The target is protein TusB from Sodalis glossinidius.

Target sequence: MLYTLSRSPYACDLAALLRIAQHGDDLLLLSDGVIAGLTGSPAACALGASPLTLHALENDIVARGLSAHLSPNIAIISYTDFVRLTEKQPQQMAW

Starting binder sequence: SLERLRERLEELERFAGLIESESLRRASLSYVEQVRELIASASERLRRRILTVLSVVVVKFSDAKRGGTEASWRMAVDAFAELLETLKKPASN

The two are predicted to dock like this:
């Protein structure tokens, strides 16, 4: 499964995502959702302990001035890489 | 589902109507039409991928509206173009 998170973890049910996440699933952080990847935040700690493979869109990180603040276990990816994730994973869900 | 795809395209058309620049507005609507053409011949698997990409484009256009400048709209329109171009490429490597 490819999950996308475009909202702040304070505006969505991140705990529900963490309950259903399986090894081999991908999560893309985008727009305000990249806040969930901030080093030391409760959301980043929870995601890092999950089986999810973590990605964030470079454009959204740069636009928010967060380049130096993202957790190191999160891959920073392009729009091209995002489209390839949609090809890799048979199903997608916006969280 | 085809209903969700239609809803995303209609959302993008509404956002495009807010763009003051004629060239950016025309480009956005052209990309919407290209997505419609792609959906018409797409497998169910490709349609799910298109829906995911369109949902991200809607988020980008929503961000552009918050910015409210021609530069913010240009960034969203360029993102749409790049995502659409990549989707249209065959999956063969």
């Amino acid at each position: 499964m490819l999950y996308t998170l475009s909202r702040s973890p304070y505006a969505c049910d991140l705990a529900a995502l963490l309950r259903i996440a399986q090894h081999g699933d991908d999560l893309l952080l985008l727009s305000d959702g990249v806040i969930a990847g901030l080093t030391g935040s409760p959301a980043a700690c929870a995601l890092g302990a999950s089986p999810l493979t973590l990605h964030a869109l470079e454009n959204d990180i740069v636009a928010r001035g967060l380049s130096a603040h993202l957790s190191p276990n999160i891959a920073i990816i392009s729009y091209t890489d995002f489209v390839r994730l949609t090809e890799k994973q048979p199903q997608q869900m916006a969280w | 589902s085809l209903e969700r795809l239609r809803e995303r395209l209609e959302e993008l058309e509404r956002f495009a109507g807010l763009i003051e620049s004629e060239s950016l507005r025309r480009a956005s609507l052209s990309y919407v039409e290209q997505v419609r053409e792609l959906i018409a011949s797409a497998s169910e698997r490709l349609r799910r991928r298109i829906l995911t990409v369109l949902s991200v484009v809607v988020v980008k256009f929503s961000d552009a509206k918050r910015g409210g400048t021609e530069a913010s709209w240009r960034m969203a329109v360029d993102a749409f173009a790049e995502l659409l171009e990549t989707l249209k490429k065959p999956a063969s490597n």

All structures and effects on binding described here come from computation, not from measurement.

## Step 1: p.Arg45Trp + p.Arg49Ser + p.Val59Thr + p.Arg66Lys

Together, these helix 3 mutations are predicted to destabilize the complex severely. Binder Lys66 loses the salt bridge that arginine makes with target Asp32, and binder Thr59 gives up valine's packing against target Ser6 and Leu30. The short binder Ser49 still hydrogen-bonds to target Thr86 but no longer reaches target Glu87. Binder Trp45 adds packing against target Glu87 and Pro90, apparently too little to compensate. No single mutation can be blamed, and the starting design remains the parent.

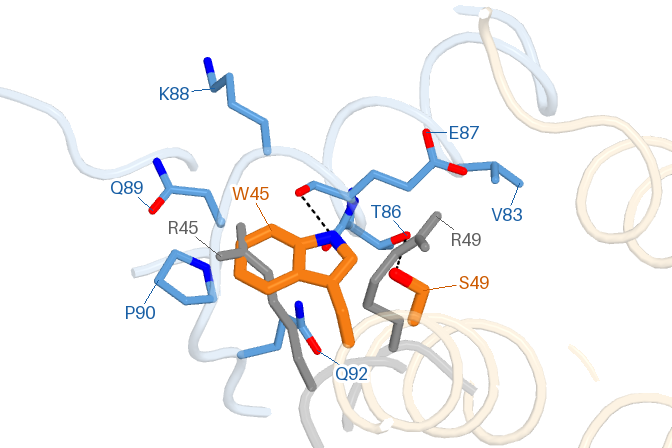
Binder p.Arg49Ser and p.Arg45Trp near target Thr86, Glu87 and Pro90, with old side chains gray, new ones orange and target residues blue. These views use one predicted model apiece and draw its polar contacts as dashes; the text goes by what most predictions agree on, which may be fewer bonds.

## Step 2: p.Arg45Lys + p.Lys60Tyr + p.Glu82Ile + p.Thr86Glu

This combination is predicted to be tolerated, without benefit. In helix 3, binder Tyr60 replaces a salt bridge to target Asp60 with a hydrogen bond, while binder Lys45 loses a hydrogen bond to the backbone of target Glu87. In helix 4, binder Ile82 preserves contact with target Tyr79, and binder Glu86 adds a hydrogen bond to target Thr80. Gains and losses may cancel. The parent is unchanged.

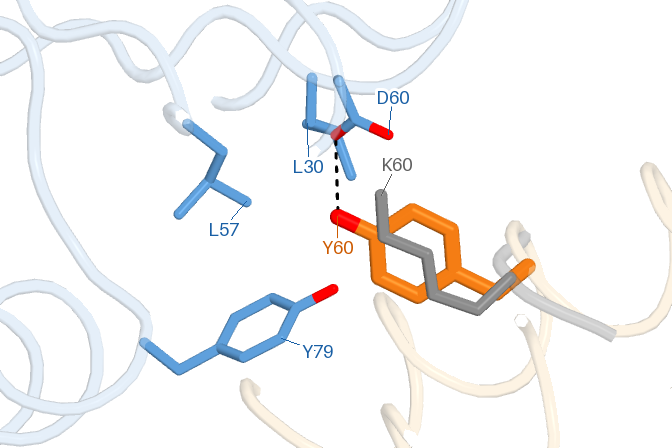
Binder p.Lys60Tyr beside target Asp60 and Tyr79.

## Step 3: p.Lys60Glu

Reversing this charge in helix 3 is expected to enhance affinity. Binder Lys60 forms a salt bridge with target Asp60, whereas glutamate puts two negative charges close together, normally a cost. However, it gains a hydrogen bond to target Tyr79. Elsewhere, binder Arg49 gains a salt bridge to target Glu87, and binder Glu82 now hydrogen-bonds to target Thr80. These adjustments may outweigh the repulsion. The mutant becomes the parent.

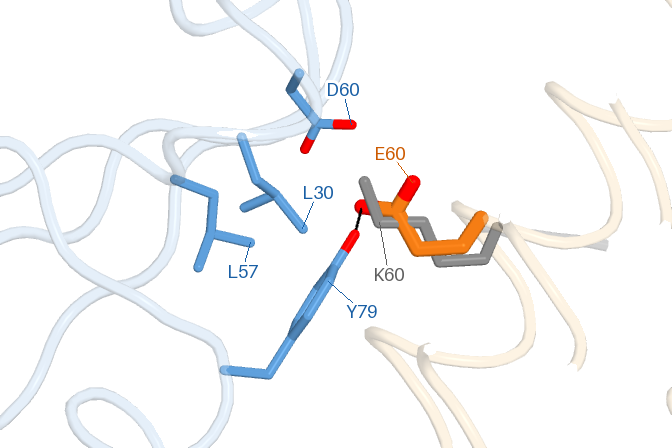
Binder p.Lys60Glu among target Leu30, Leu57, Asp60 and Tyr79.

## Step 4: p.Glu37Arg + p.Arg49Ile + p.Glu60Lys + p.Thr86Asn

Predicted affinity hardly moves with this set. Binder Ile49 keeps arginine's packing against target Thr86 and Glu87 without its polar bonds, and binder Lys60 restores the salt bridge to target Asp60. Binder Asn86 adds a backbone hydrogen bond with target Arg84, while binder position 37, in helix 2, stays off the interface. A neutral total can conceal opposing effects. None of these mutations is kept here.

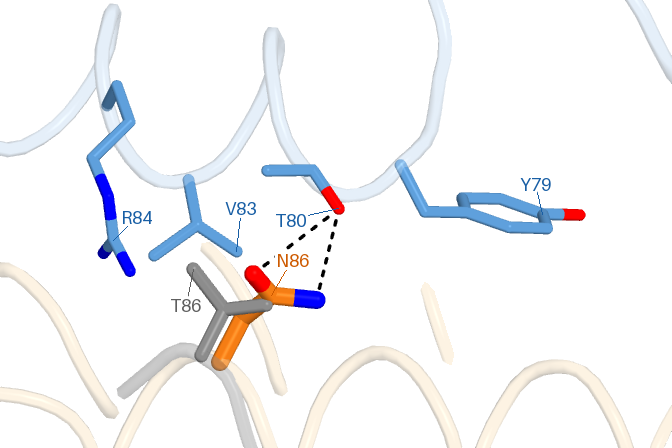
Binder p.Thr86Asn near target Thr80, Val83 and Arg84.

## Step 5: p.Glu60Arg

Arginine here is predicted to be tolerated, about level with the parent, which retains Glu60. Binder Arg60 forms a salt bridge with target Asp60 and keeps the hydrogen bond to target Tyr79, but stops packing against that ring. Binder Val59 also loses contact with target Ser6 and Leu30. Since opposite charges fare alike, charge alone seems a poor guide to this position.

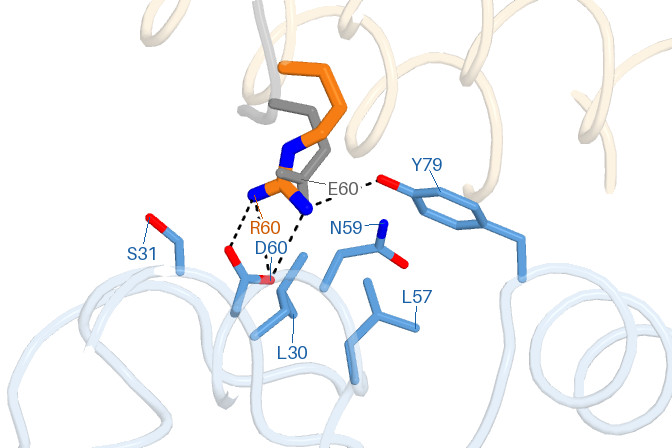
Binder p.Glu60Arg next to target Asp60 and Tyr79.

## Step 6: p.Arg49His

This helix 3 mutation is predicted to be highly damaging and is discarded. Binder Arg49 lies against target Thr86 and Glu87, hydrogen-bonding to the first and forming a salt bridge with the second. Histidine still touches target Glu87 and bonds to the backbone of target Thr86, but loses the salt bridge and its other contacts with that threonine. Its short, rigid ring may fit poorly where arginine's flexible hydrocarbon stem rests.

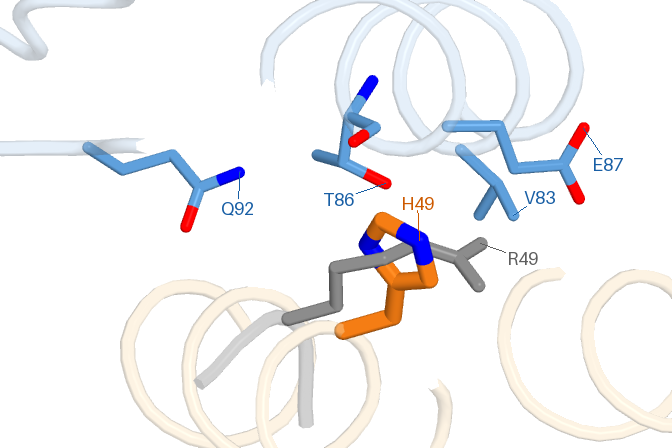
Binder p.Arg49His with target Val83, Thr86, Glu87 and Gln92.

## Step 7: p.Arg49Ile

Isoleucine at the same position is predicted to stabilize the complex, and this design becomes the parent. Binder Ile49 sheds all of arginine's polar bonds yet packs against both target Thr86 and Glu87, which neither histidine nor serine manages. Covering both residues therefore seems more important than the salt bridge. Binder Thr52 and Met75 gain contacts with target Thr86 and Ala63, respectively, but these also appear with histidine and cannot alone explain the gain. In step 4, the accompanying mutations may mask this benefit.

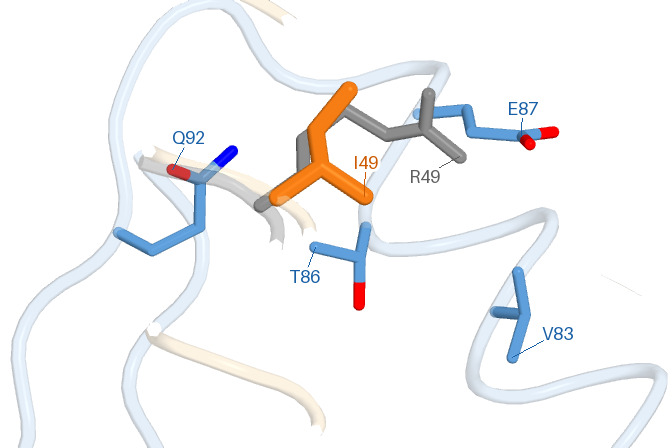
Binder p.Arg49Ile with target Val83, Thr86, Glu87 and Gln92.

## Step 8: p.Val59Gln

The mutation is expected to leave affinity essentially unchanged. In helix 3, binder Val59 rests against target Ser6 and Leu30. Glutamine keeps the first contact but trades the second for packing and a hydrogen bond with target Ser31, apparently an even exchange of nonpolar for polar contact. The parent keeps valine.

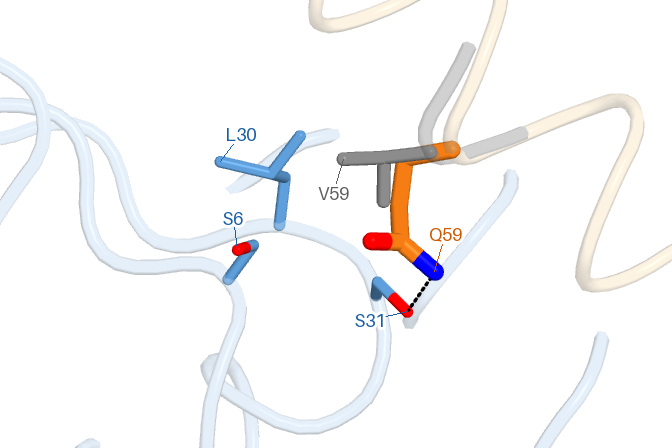
Binder p.Val59Gln beside target Ser6, Leu30 and Ser31.

## Step 9: p.Lys89Arg

This conservative change in helix 4 is predicted to be neutral and is not adopted. Binder Lys89 only grazes target Arg84, whereas binder Arg89 makes a backbone hydrogen bond with it. The charge stays the same, and the added bond seems to be worth little.

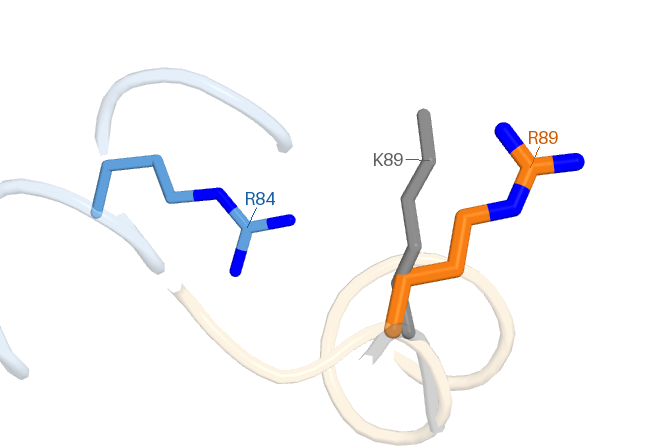
Binder p.Lys89Arg near target Arg84.

## Step 10: p.Glu82Tyr

Tyrosine at this helix 4 position is expected to reduce affinity, so the parent stands. Binder Glu82 lies against target Tyr79 and hydrogen-bonds to the backbone and side chain of target Thr80. The tyrosine makes no lasting contact, and binder Glu60 also stops packing against target Tyr79. The bulky ring probably cannot settle where glutamate fits.

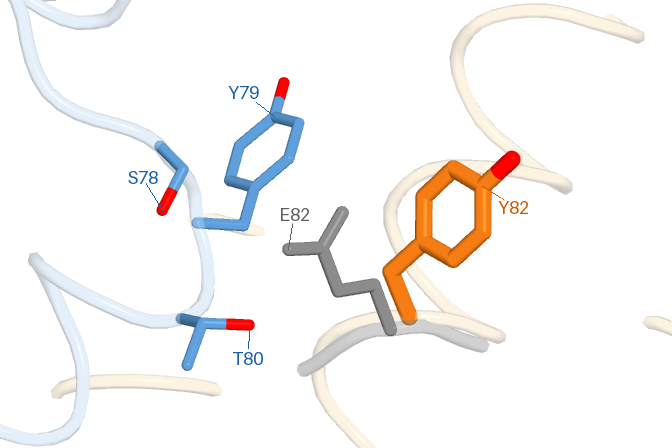
Binder p.Glu82Tyr near target Ser78, Tyr79 and Thr80.

## Step 11: p.Ser55Asp + p.Val59Ile + p.Thr86Asp + p.Lys89Arg

These mutations are predicted neither to stabilize nor to destabilize the complex appreciably. Binder position 55 in helix 3 remains out of steady contact, and binder Ile59 preserves valine's packing. Binder Asp86 gains a hydrogen bond to the backbone of target Thr80 as binder Glu82 loses its bonds to that residue. Binder Arg89 again bonds with target Arg84, though their positive charges now lie close. The parent is retained.

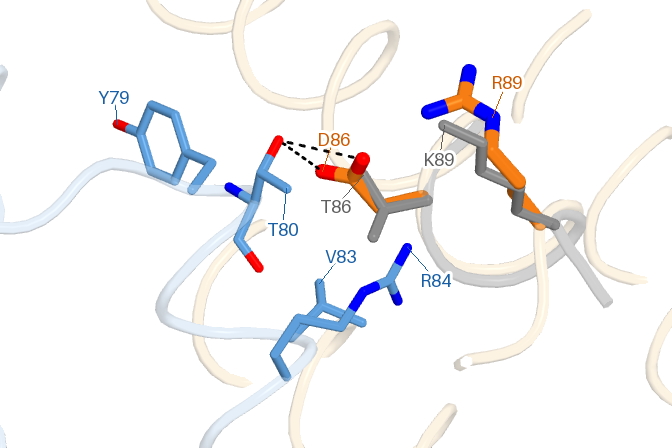
Binder p.Thr86Asp and p.Lys89Arg alongside target Thr80, Val83 and Arg84.

## Step 12: p.Arg45Asn

Shortening this helix 3 side chain is predicted to be tolerated, with no gain. Binder Asn45 loses arginine's hydrogen bond to the backbone of target Glu87. Nearby, binder Arg48 picks up bonds to the backbone of target Thr86 and Gln89 and touches target Pro90, which may compensate. Arg45 stays in the parent.

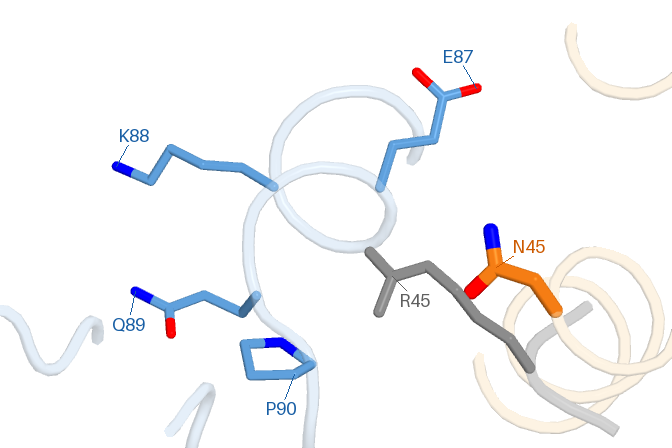
Binder p.Arg45Asn near target Glu87, Lys88, Gln89 and Pro90.

## Step 13: p.Tyr31His + p.Thr86Asp + p.Lys89Arg + p.Pro90Val

This set is predicted to be slightly advantageous and is carried into the parent. At the end of helix 4, binder Arg89 now forms a salt bridge with target Glu87, and binder Val90 packs against the same residue, where proline makes no steady contact. Binder Asp86 keeps threonine's contacts with target Thr80 and Val83, and binder position 31, in helix 2, remains outside the interface. Removing proline may help the helix end approach the target, but no variant isolates that effect.

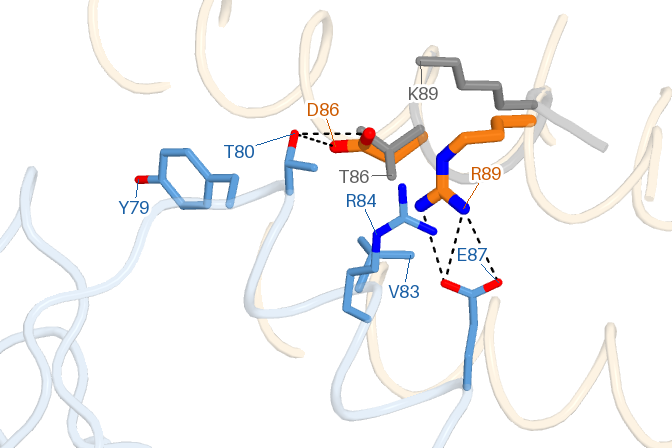
Binder p.Thr86Asp and p.Lys89Arg alongside target Thr80, Val83, Arg84 and Glu87.

## Step 14: p.Asp63Tyr + p.Met75Tyr + p.Leu83Ile + p.Asp86Asn

In combination, these mutations are expected to reduce affinity, and they are dropped. In helix 3, binder Tyr63 merely leans on target Arg64, forfeiting aspartate's salt bridge to it and hydrogen bond to target Ser31. Binder Arg66 also loses its bridge to target Asp32. In helix 4, binder Ile83 loses leucine's contact with target Phe82, binder Tyr75 trades contact with target Ala63 for hydrogen bonds to target Asn59, and binder Asn86 matches aspartate's contacts. Both polar and hydrophobic losses may contribute.

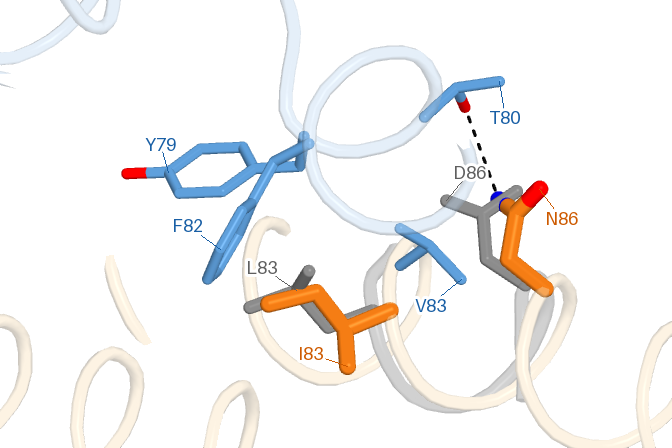
Binder p.Asp86Asn and p.Leu83Ile with target Tyr79, Thr80, Phe82 and Val83.

## What the predictions favor

The best design comes from step 13 and carries p.Tyr31His + p.Arg49Ile + p.Lys60Glu + p.Thr86Asp + p.Lys89Arg + p.Pro90Val. It is predicted to form a far more stable complex than the starting binder, with a confidently modelled interface.

Final binder sequence: SLERLRERLEELERFAGLIESESLRRASLSHVEQVRELIASASERLRRIILTVLSVVVVEFSDAKRGGTEASWRMAVDAFAELLEDLKRVASN

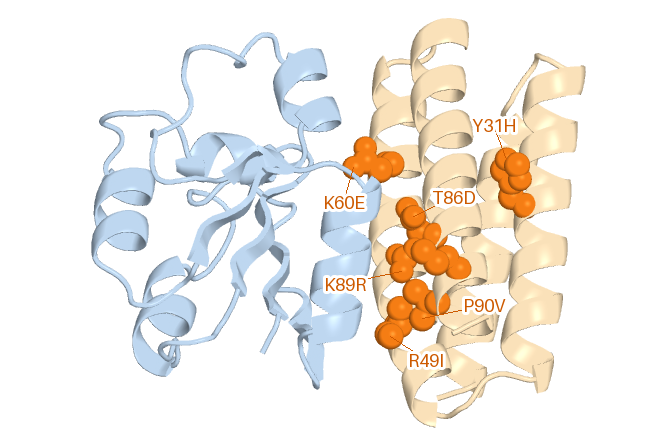
The whole final complex, with the target pale blue, the binder pale orange and side chains that differ from the start as orange spheres.

The predictions favor a largely nonpolar center on helices 3 and 4. Binder Thr52, Val53, Val56, Val59, Ala79 and Leu83 cover target Leu30, Tyr79 and Phe82, although most of these binder positions are never varied. Binder position 49 does best with an aliphatic side chain, isoleucine, spanning target Thr86 and Glu87.

Around this center, the favored designs pair binder Asp63 with target Ser31 and Arg64, and binder Arg66 with target Asp32. Binder Arg89 and Val90 may add a little at target Glu87. Binder position 60 accepts glutamate or arginine, and binder positions 45 and 59 allow some variety. The predictions argue against histidine at binder position 49, tyrosine at binder position 82, and combinations that both break the salt bridges of binder Asp63 or Arg66 and thin the nonpolar packing.